The binder covered a largely helical surface of a head-tail connector protein from Bacillota, where exposed leucine, isoleucine and phenylalanine side chains lay among charged and polar ones. It was a minibinder of 66 residues, and both of its helices rested against this surface.

Target sequence: MPTLQDVKDYLGIDYMDAATDRRLTQIISVANKYLEGSLGTGFPTEDPRVKELALIVIADLYDNHTLNEKVAGNIRRLVEDFSLQIRLDMRTAGEVV

Starting binder sequence: SDEDYERRLNALFEEAFRIGDIFNRIARSTEDEEEEQRAYAFYKVMVEEMLEKIRKLIKEIRRRRS

The predicted pose of the binder on its target:
Amino acid sequence: MPTLQDVKDYLGIDYMDAATDRRLTQIISVANKYLEGSLGTGFPTEDPRVKELALIVIADLYDNHTLNEKVAGNIRRLVEDFSLQIRLDMRTAGEVV
Amino acid sequence: SDEDYERRLNALFEEAFRIGDIFNRIARSTEDEEEEQRAYAFYKVMVEEMLEKIRKLIKEIRRRRS
């Protein structure tokens, strides 16, 4: 998962503000729970593809879906399609044990 | 323009969906483990590139609106 600083860098927030930091921390928590529900418990939080997807979701939540309803729907579908692929990857990695 | 960036972003999403559909079709229809692994390796590279393009375009859109 991206860190608070990763998210601030992506969003172009270069200042310290306690209210903004609390809002972003809450959004990261929401994105994490959403991805857990979609990708499964124990999903690969350090996978670069997961980090990219998380930033996309976080930015949409932070902007309050200002990209529009189609983009929000496309993000949900992107997560769903990606979840199948991640689940397959996790099965393959488990077999190497 | 807002309309231009929306069109570009939708095109990236549609391309990402096409790549995922191709991989899913192969994964469901093949019993050849080597073919599945080659398709998955290709899919991982393509998806990572598409996610990066989408992330960067969203950042650009936010920059223009700020």

All structures and binding effects described here came from computation, and none was measured. Each mutant was made from the best design so far and compared with it, and substitutions always refer to the binder.

## Mutant 1: F13S/F23S

Two phenylalanines in the binder's first helix became serine. F13 had rested against target N74, I75 and L78, and F23 against target Q85 and L88. The pair was predicted to destabilize the complex. The mutant could not be placed reliably on the target, probably because serine buries far less nonpolar surface than an aromatic ring, though the two losses could not be separated.

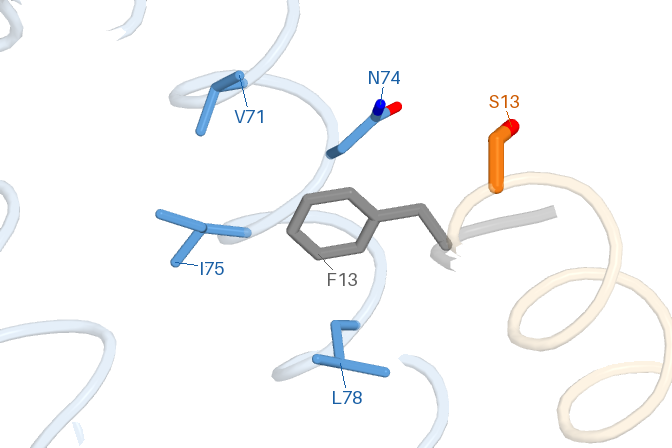
F13S, laid onto the earlier design's pose near target V71, N74, I75 and L78, with the old side chain gray, the new one orange and target residues blue. Dashes in these pictures mark polar contacts in a single prediction; the text goes by what most predictions agree on, which may be fewer bonds.

## Mutant 2: A27E

Binder A27, in the first helix, had no consistent contact with the target. The calculation was essentially indifferent to glutamate there. The longer side chain only grazed target L88 and R91, suggesting a position at the rim of the interface. The starting design was retained.

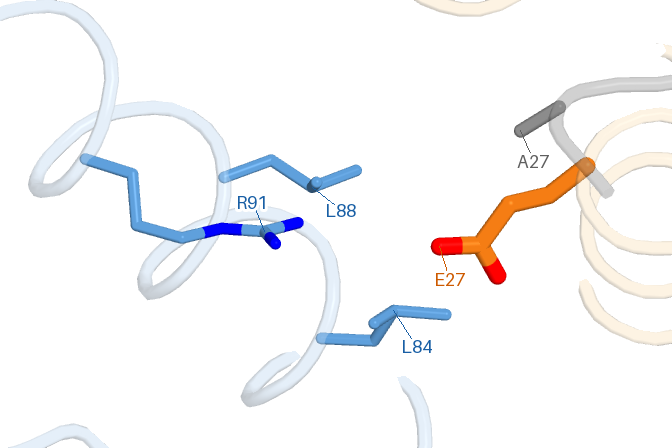
A27E beside target L84, L88 and R91.

## Mutant 3: F23Y/E52S

Binder F23 lay against target Q85 and L88, while binder E52, in the second helix, just reached the target's own E52. This mutant was expected to be a stronger binder, and both substitutions were carried forward.

Binder Y23 made no lasting contact, S52 still only brushed target E52, and binder F17 lost its contact with target N74, so the contacts did not explain the gain. Removing a negative charge near a target glutamate may have helped.

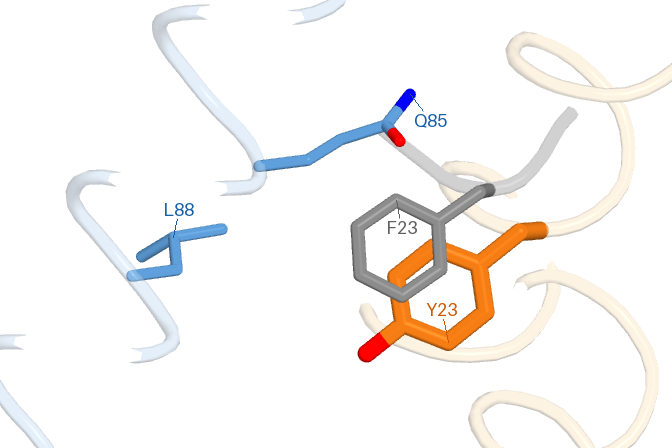
F23Y with target Q85 and L88.

## Mutant 4: R55E

In the second helix, binder R55 formed a salt bridge with target E52, hydrogen-bonded to the backbone of target Y10, and lay against both, as well as target L55 and I56. The calculation disfavored reversing its charge. No dependable binding geometry emerged. Glutamate cannot donate that hydrogen bond and would likely repel target E52.

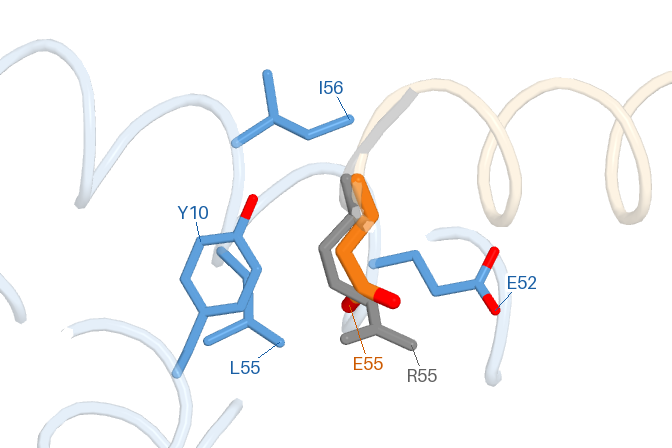
R55E among target Y10, E52, L55 and I56.

## Mutant 5: E6M/R25E/Y43F

Binder E6 hydrogen-bonded to target N68, binder R25 had no regular partner, and binder Y43 touched and hydrogen-bonded to target Q85. Predicted stability was about unchanged, and the substitutions were not kept.

M6 skimmed target L67, N68 and V71, F43 let go of target Q85, and binder F17 regained target N74. Either these contacts mattered little or the gains and losses cancelled.

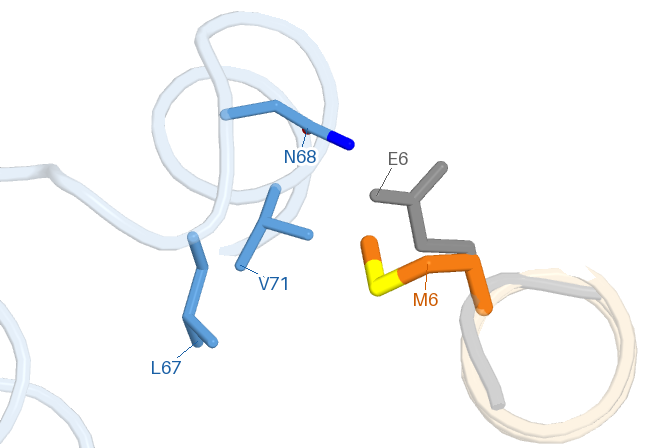
E6M near target L67, N68 and V71.

## Mutant 6: F13W/L51A/R65Q

Binder F13 sat on target N74, I75 and L78, and binder L51 on target R49, E52 and L78. Near the binder's end, R65 lightly touched target T66 and L67. A much weaker binder was expected from this combination, and its placement was uncertain. Tryptophan may have crowded one side of target L78 while alanine left a cavity on the other, but neither was tested alone.

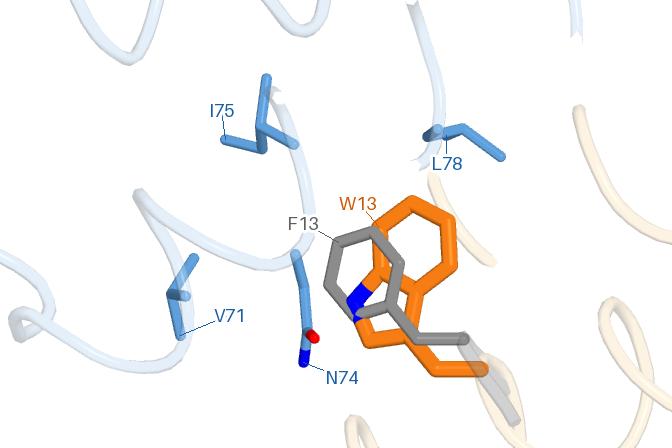
F13W, overlaid on the earlier design's pose, with target V71, N74, I75 and L78.

## Mutant 7: V47S

Binder V47, in the second helix, leaned on target F82. Serine was predicted to stabilize the complex and joined the best design so far.

S47 kept that contact and added a hydrogen bond to target Q85. Salt bridges also appeared from binder D21 to target R77 and from binder E48 to target R49, although binder N10 lost its hydrogen bond to target N74. A small hydroxyl-bearing side chain seemed to suit this boundary between nonpolar and polar surface.

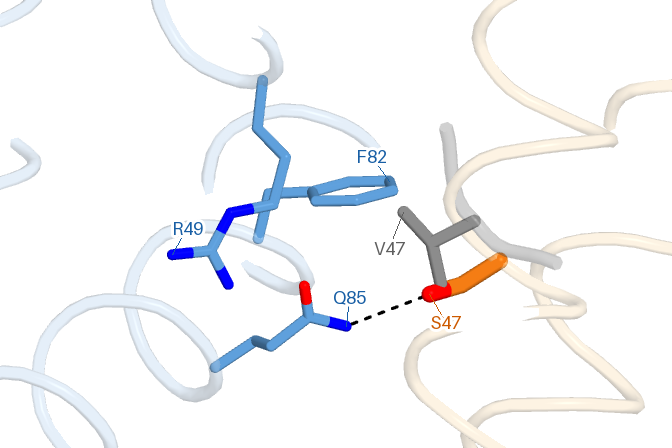
V47S with target R49, F82 and Q85.

## Mutant 8: F17Q/K44T

Binder F17 covered target N74, R77 and L78. In the second helix, binder K44 formed a salt bridge with target D89 while lying near the like charge of target R49. The double substitution was strongly disfavored by the calculation, which found no convincing bound arrangement. Loss of the aromatic ring, the salt bridge or both could have been responsible.

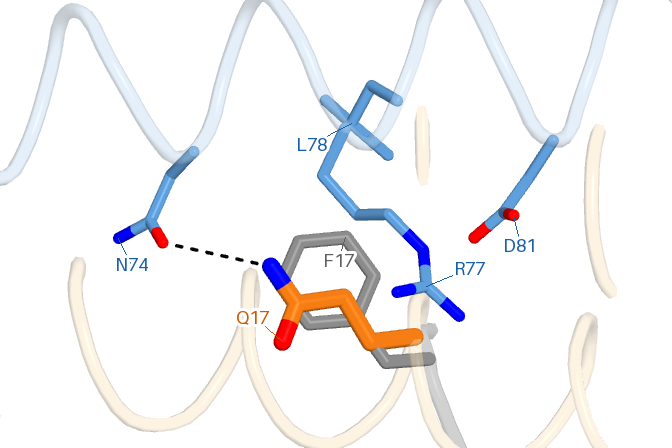
F17Q facing target N74, R77, L78 and D81.

## Mutant 9: G20S

Binder G20, in the first helix, made no persistent contact with the target. The calculation favored serine, and it was kept. S20 reached target D81, while binder R55 slipped off target L55. The added side chain probably filled a small gap, and replacing a flexible glycine may also have steadied the helix.

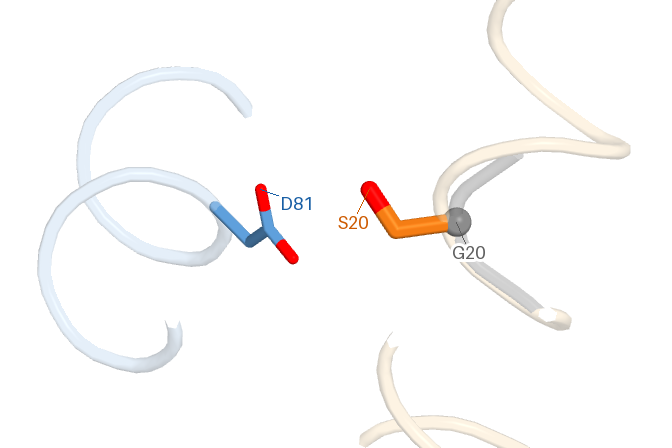
G20S next to target D81.

## Mutant 10: Y43Q

The side chain of binder Y43 lay against target Q85. With glutamine there, the mutant was expected to be a weaker binder.

Q43 still touched target Q85, but binder Y40 lost its packing and backbone hydrogen bond with that residue, and binder D21 lost its salt bridge to target R77. New contacts with target R49 and F82 apparently did not compensate. Since phenylalanine had been tolerated within mutant 5, an aromatic ring here may have helped position its neighbors.

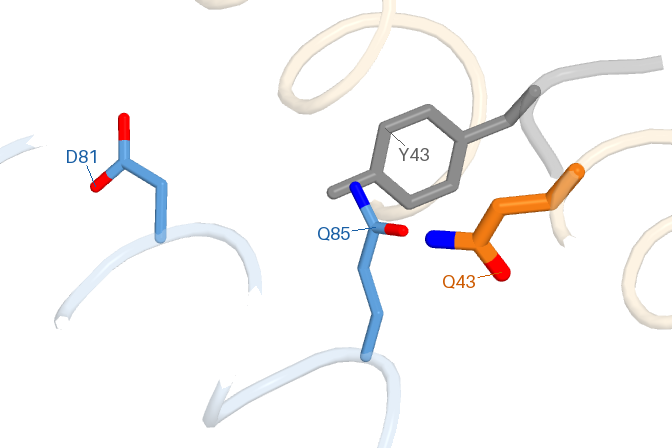
Y43Q alongside target D81 and Q85.

## Mutant 11: D21Q/I54L/R62E

Binder D21 paired with target R77, and binder I54 touched target L78. Binder R62 formed a salt bridge with target D63 and a hydrogen bond to the backbone of target L11. Together the substitutions were predicted to destabilize the complex severely, leaving its geometry unresolved. Neutralizing one salt-bridge partner and reversing another was a plausible cause, although no single substitution could be blamed.

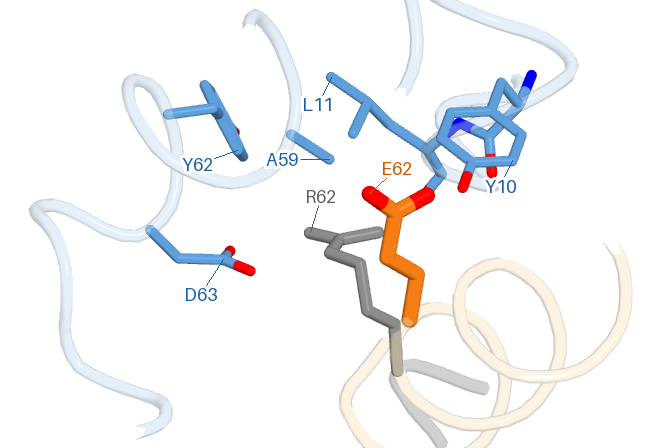
R62E, superposed on the earlier design's pose, near target Y10, L11, A59, Y62 and D63.

## Mutant 12: A27E/K44Y

Binder A27 had no stable partner, whereas binder K44 touched target Q85 and paired with target D89, close to target R49. The calculation heavily disfavored this mutant.

E27 found no partner, and Y44 settled against target R49 without the salt bridge. Binder Y40 and S47 both lost hydrogen bonds to target Q85. Because A27E alone had been neutral in the starting design, K44Y was the likelier cause, through lost charge or added bulk.

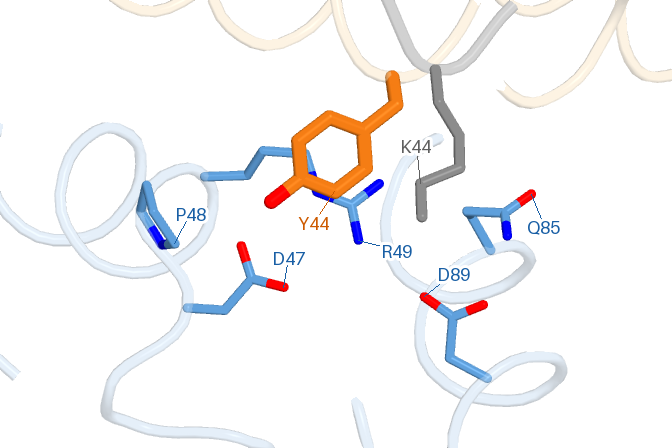
K44Y with target D47, P48, R49, Q85 and D89.

## Mutant 13: I54A/R55F

Of these neighbors in the binder's second helix, I54 contacted target L78, and R55 engaged target Y10, E52 and I56. The mutant was expected to be a far weaker binder.

F55 kept the packing and a backbone hydrogen bond with target Y10, but could not form the salt bridge to target E52. A54 no longer reached the target, binder L51 lost target L78, and binder S47 lost target F82. Thinner nonpolar packing and the missing charge pair probably outweighed new contacts along the first helix.

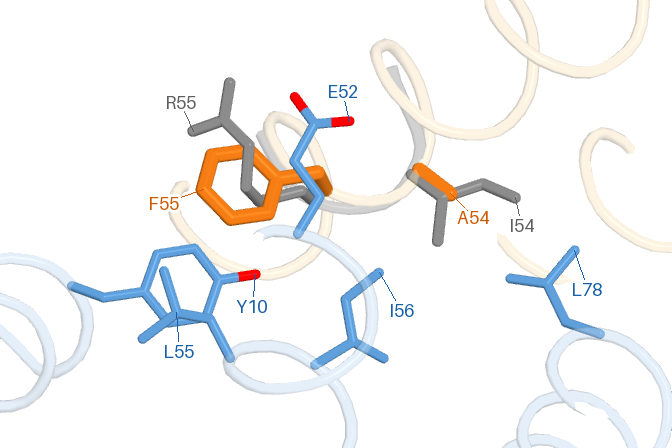
R55F and I54A with target Y10, E52, L55, I56 and L78.

## Mutant 14: N10E/L51F

Binder N10, in the first helix, touched target K70, and binder L51 nestled among target R49, E52, L53, L78 and F82. The prediction was that these substitutions would destabilize the complex.

E10 gained a salt bridge to target K70, and F51 kept the leucine's neighbors. However, binder K44 lost its salt bridge to target D89, and binder Y40 lost its hold on target Q85. The larger ring may have displaced the second helix, though its effect was not isolated.

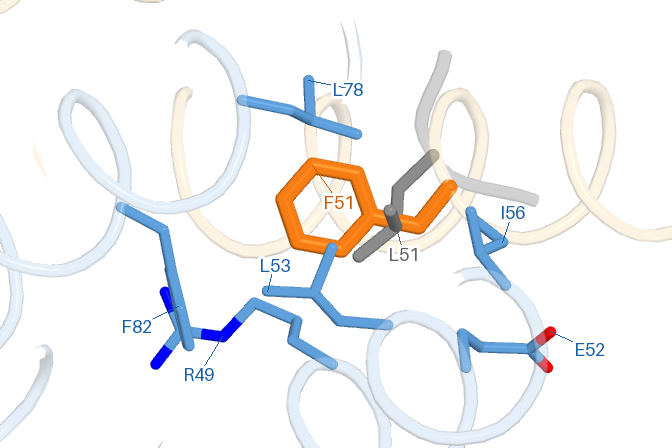
L51F amid target R49, E52, L53, I56, L78 and F82.

## Mutant 15: E6M/I22S/Q37K

By this stage binder E6 only grazed target N68, and binder I22 and Q37 had no consistent target contacts. The combination was favored by the calculation and became the best design so far.

M6 rested on L67 in a target loop, while S22 and K37 stayed unengaged. Hydrogen bonds formed from binder N10 to target K70 and from binder S20 to target D81. Methionine suits a leucine partner, but E6M had also been part of the neutral mutant 5, so the gain could be assigned only to the set.

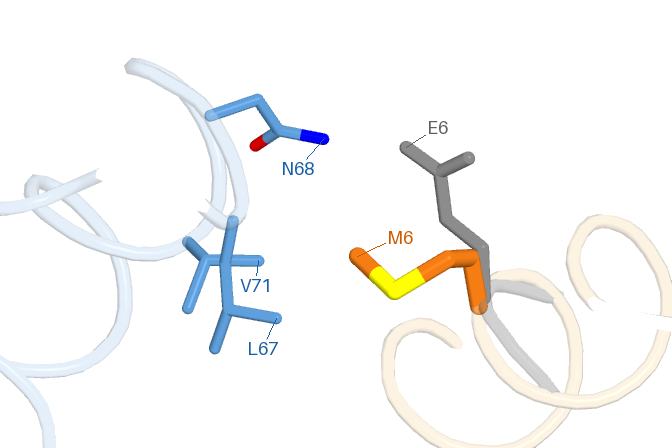
E6M beside target L67, N68 and V71.

## Mutant 16: A27E/K44Y

In the updated binder, A27 still lacked a target contact, and K44 still paired with target D89 near target R49. Here the pair was predicted to destabilize the complex greatly.

E27 remained free, and Y44 again traded the salt bridge for contact with target R49. Hydrogen bonds from binder S20 to target D81 and from binder Y40 to the backbone of target Q85 disappeared. The repeat supported the inference that lysine was valuable despite the nearby positive charge.

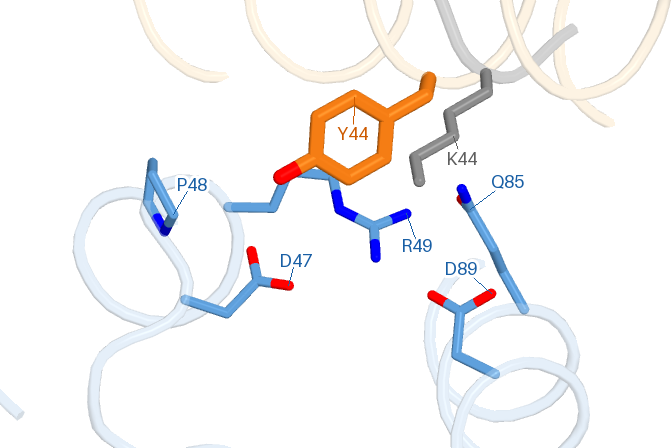
K44Y near target D47, P48, R49, Q85 and D89.

## Mutant 17: A27E/Y43F/K44Y

This mutant changed the unengaged binder A27, binder Y43 on target Q85, and binder K44 opposite target D89. It was sharply disfavored by the calculation.

E27 now lay against target L88, F43 scarcely reached target Q85, and Y44 leaned on target R49. The hydrogen bonds lost in mutant 16 were again missing, and binder M6 left target L67. The absent salt bridge, common to every replacement of K44, remained a likely contributor.

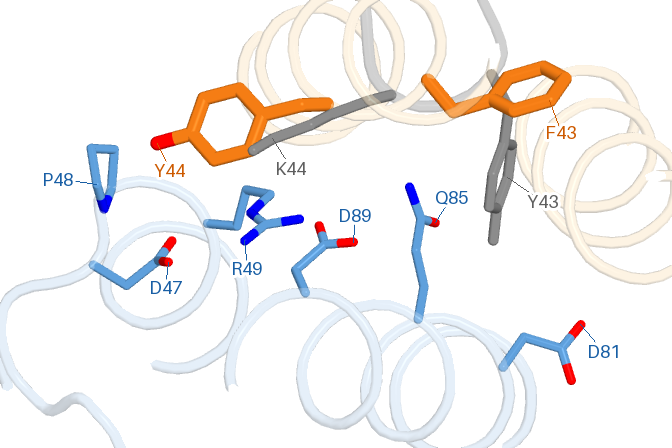
K44Y and Y43F with target R49, D81, Q85 and D89.

## Mutant 18: E60A

Binder E60, late in the second helix, had no regular contact with the target. Alanine was expected to make neither a stronger nor a weaker binder, and was not adopted. A60 likewise touched nothing on the target, consistent with a position outside the interface.

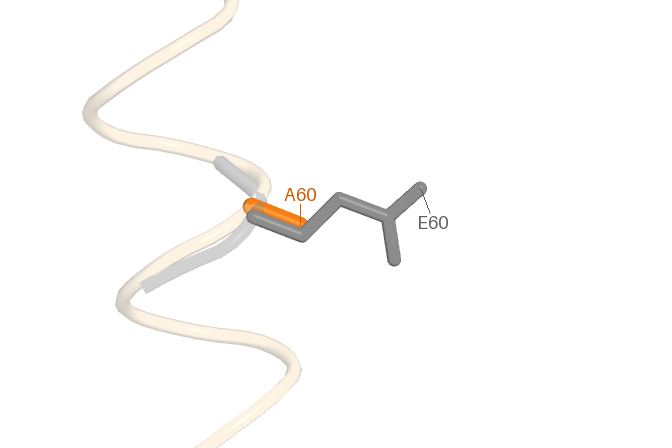
E60A, with no target residue close enough to be drawn.

## The final design and what the target wants

Mutant 15 was the best design overall, carrying E6M/G20S/I22S/F23Y/Q37K/V47S/E52S. It was expected to be a much stronger binder than the starting design, and its interface was modelled with confidence.

Final binder sequence: SDEDYMRRLNALFEEAFRISDSYNRIARSTEDEEEEKRAYAFYKVMSEEMLSKIRKLIKEIRRRRS

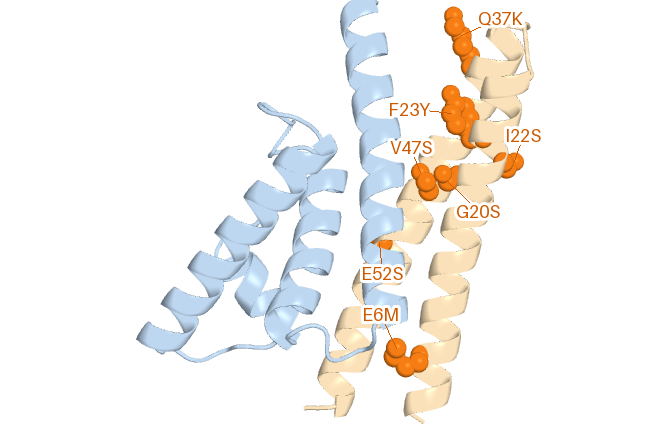
The whole final complex, with the target pale blue, the binder pale orange and side chains that differ from the start as orange spheres.

The predictions favored a nonpolar center, with binder F13, L51 and I54 gathered around target L78 and binder F17 alongside on target N74 and R77. Aromatic residues at binder positions 40 and 43 lay against target Q85. Serine was preferred at binder positions 20 and 47, where it could hydrogen-bond to target D81 and Q85, and methionine at position 6 was compatible with target L67.

Around that center, the predictions favored complementary charges: binder K44, R55 and R62 opposite target D89, E52 and D63, and binder D21 and E48 opposite target R77 and R49. They argued against removing or reversing those positive charges, replacing the ring at position 43 with glutamine, and shrinking or enlarging the central nonpolar side chains, although much of that evidence came from combined substitutions.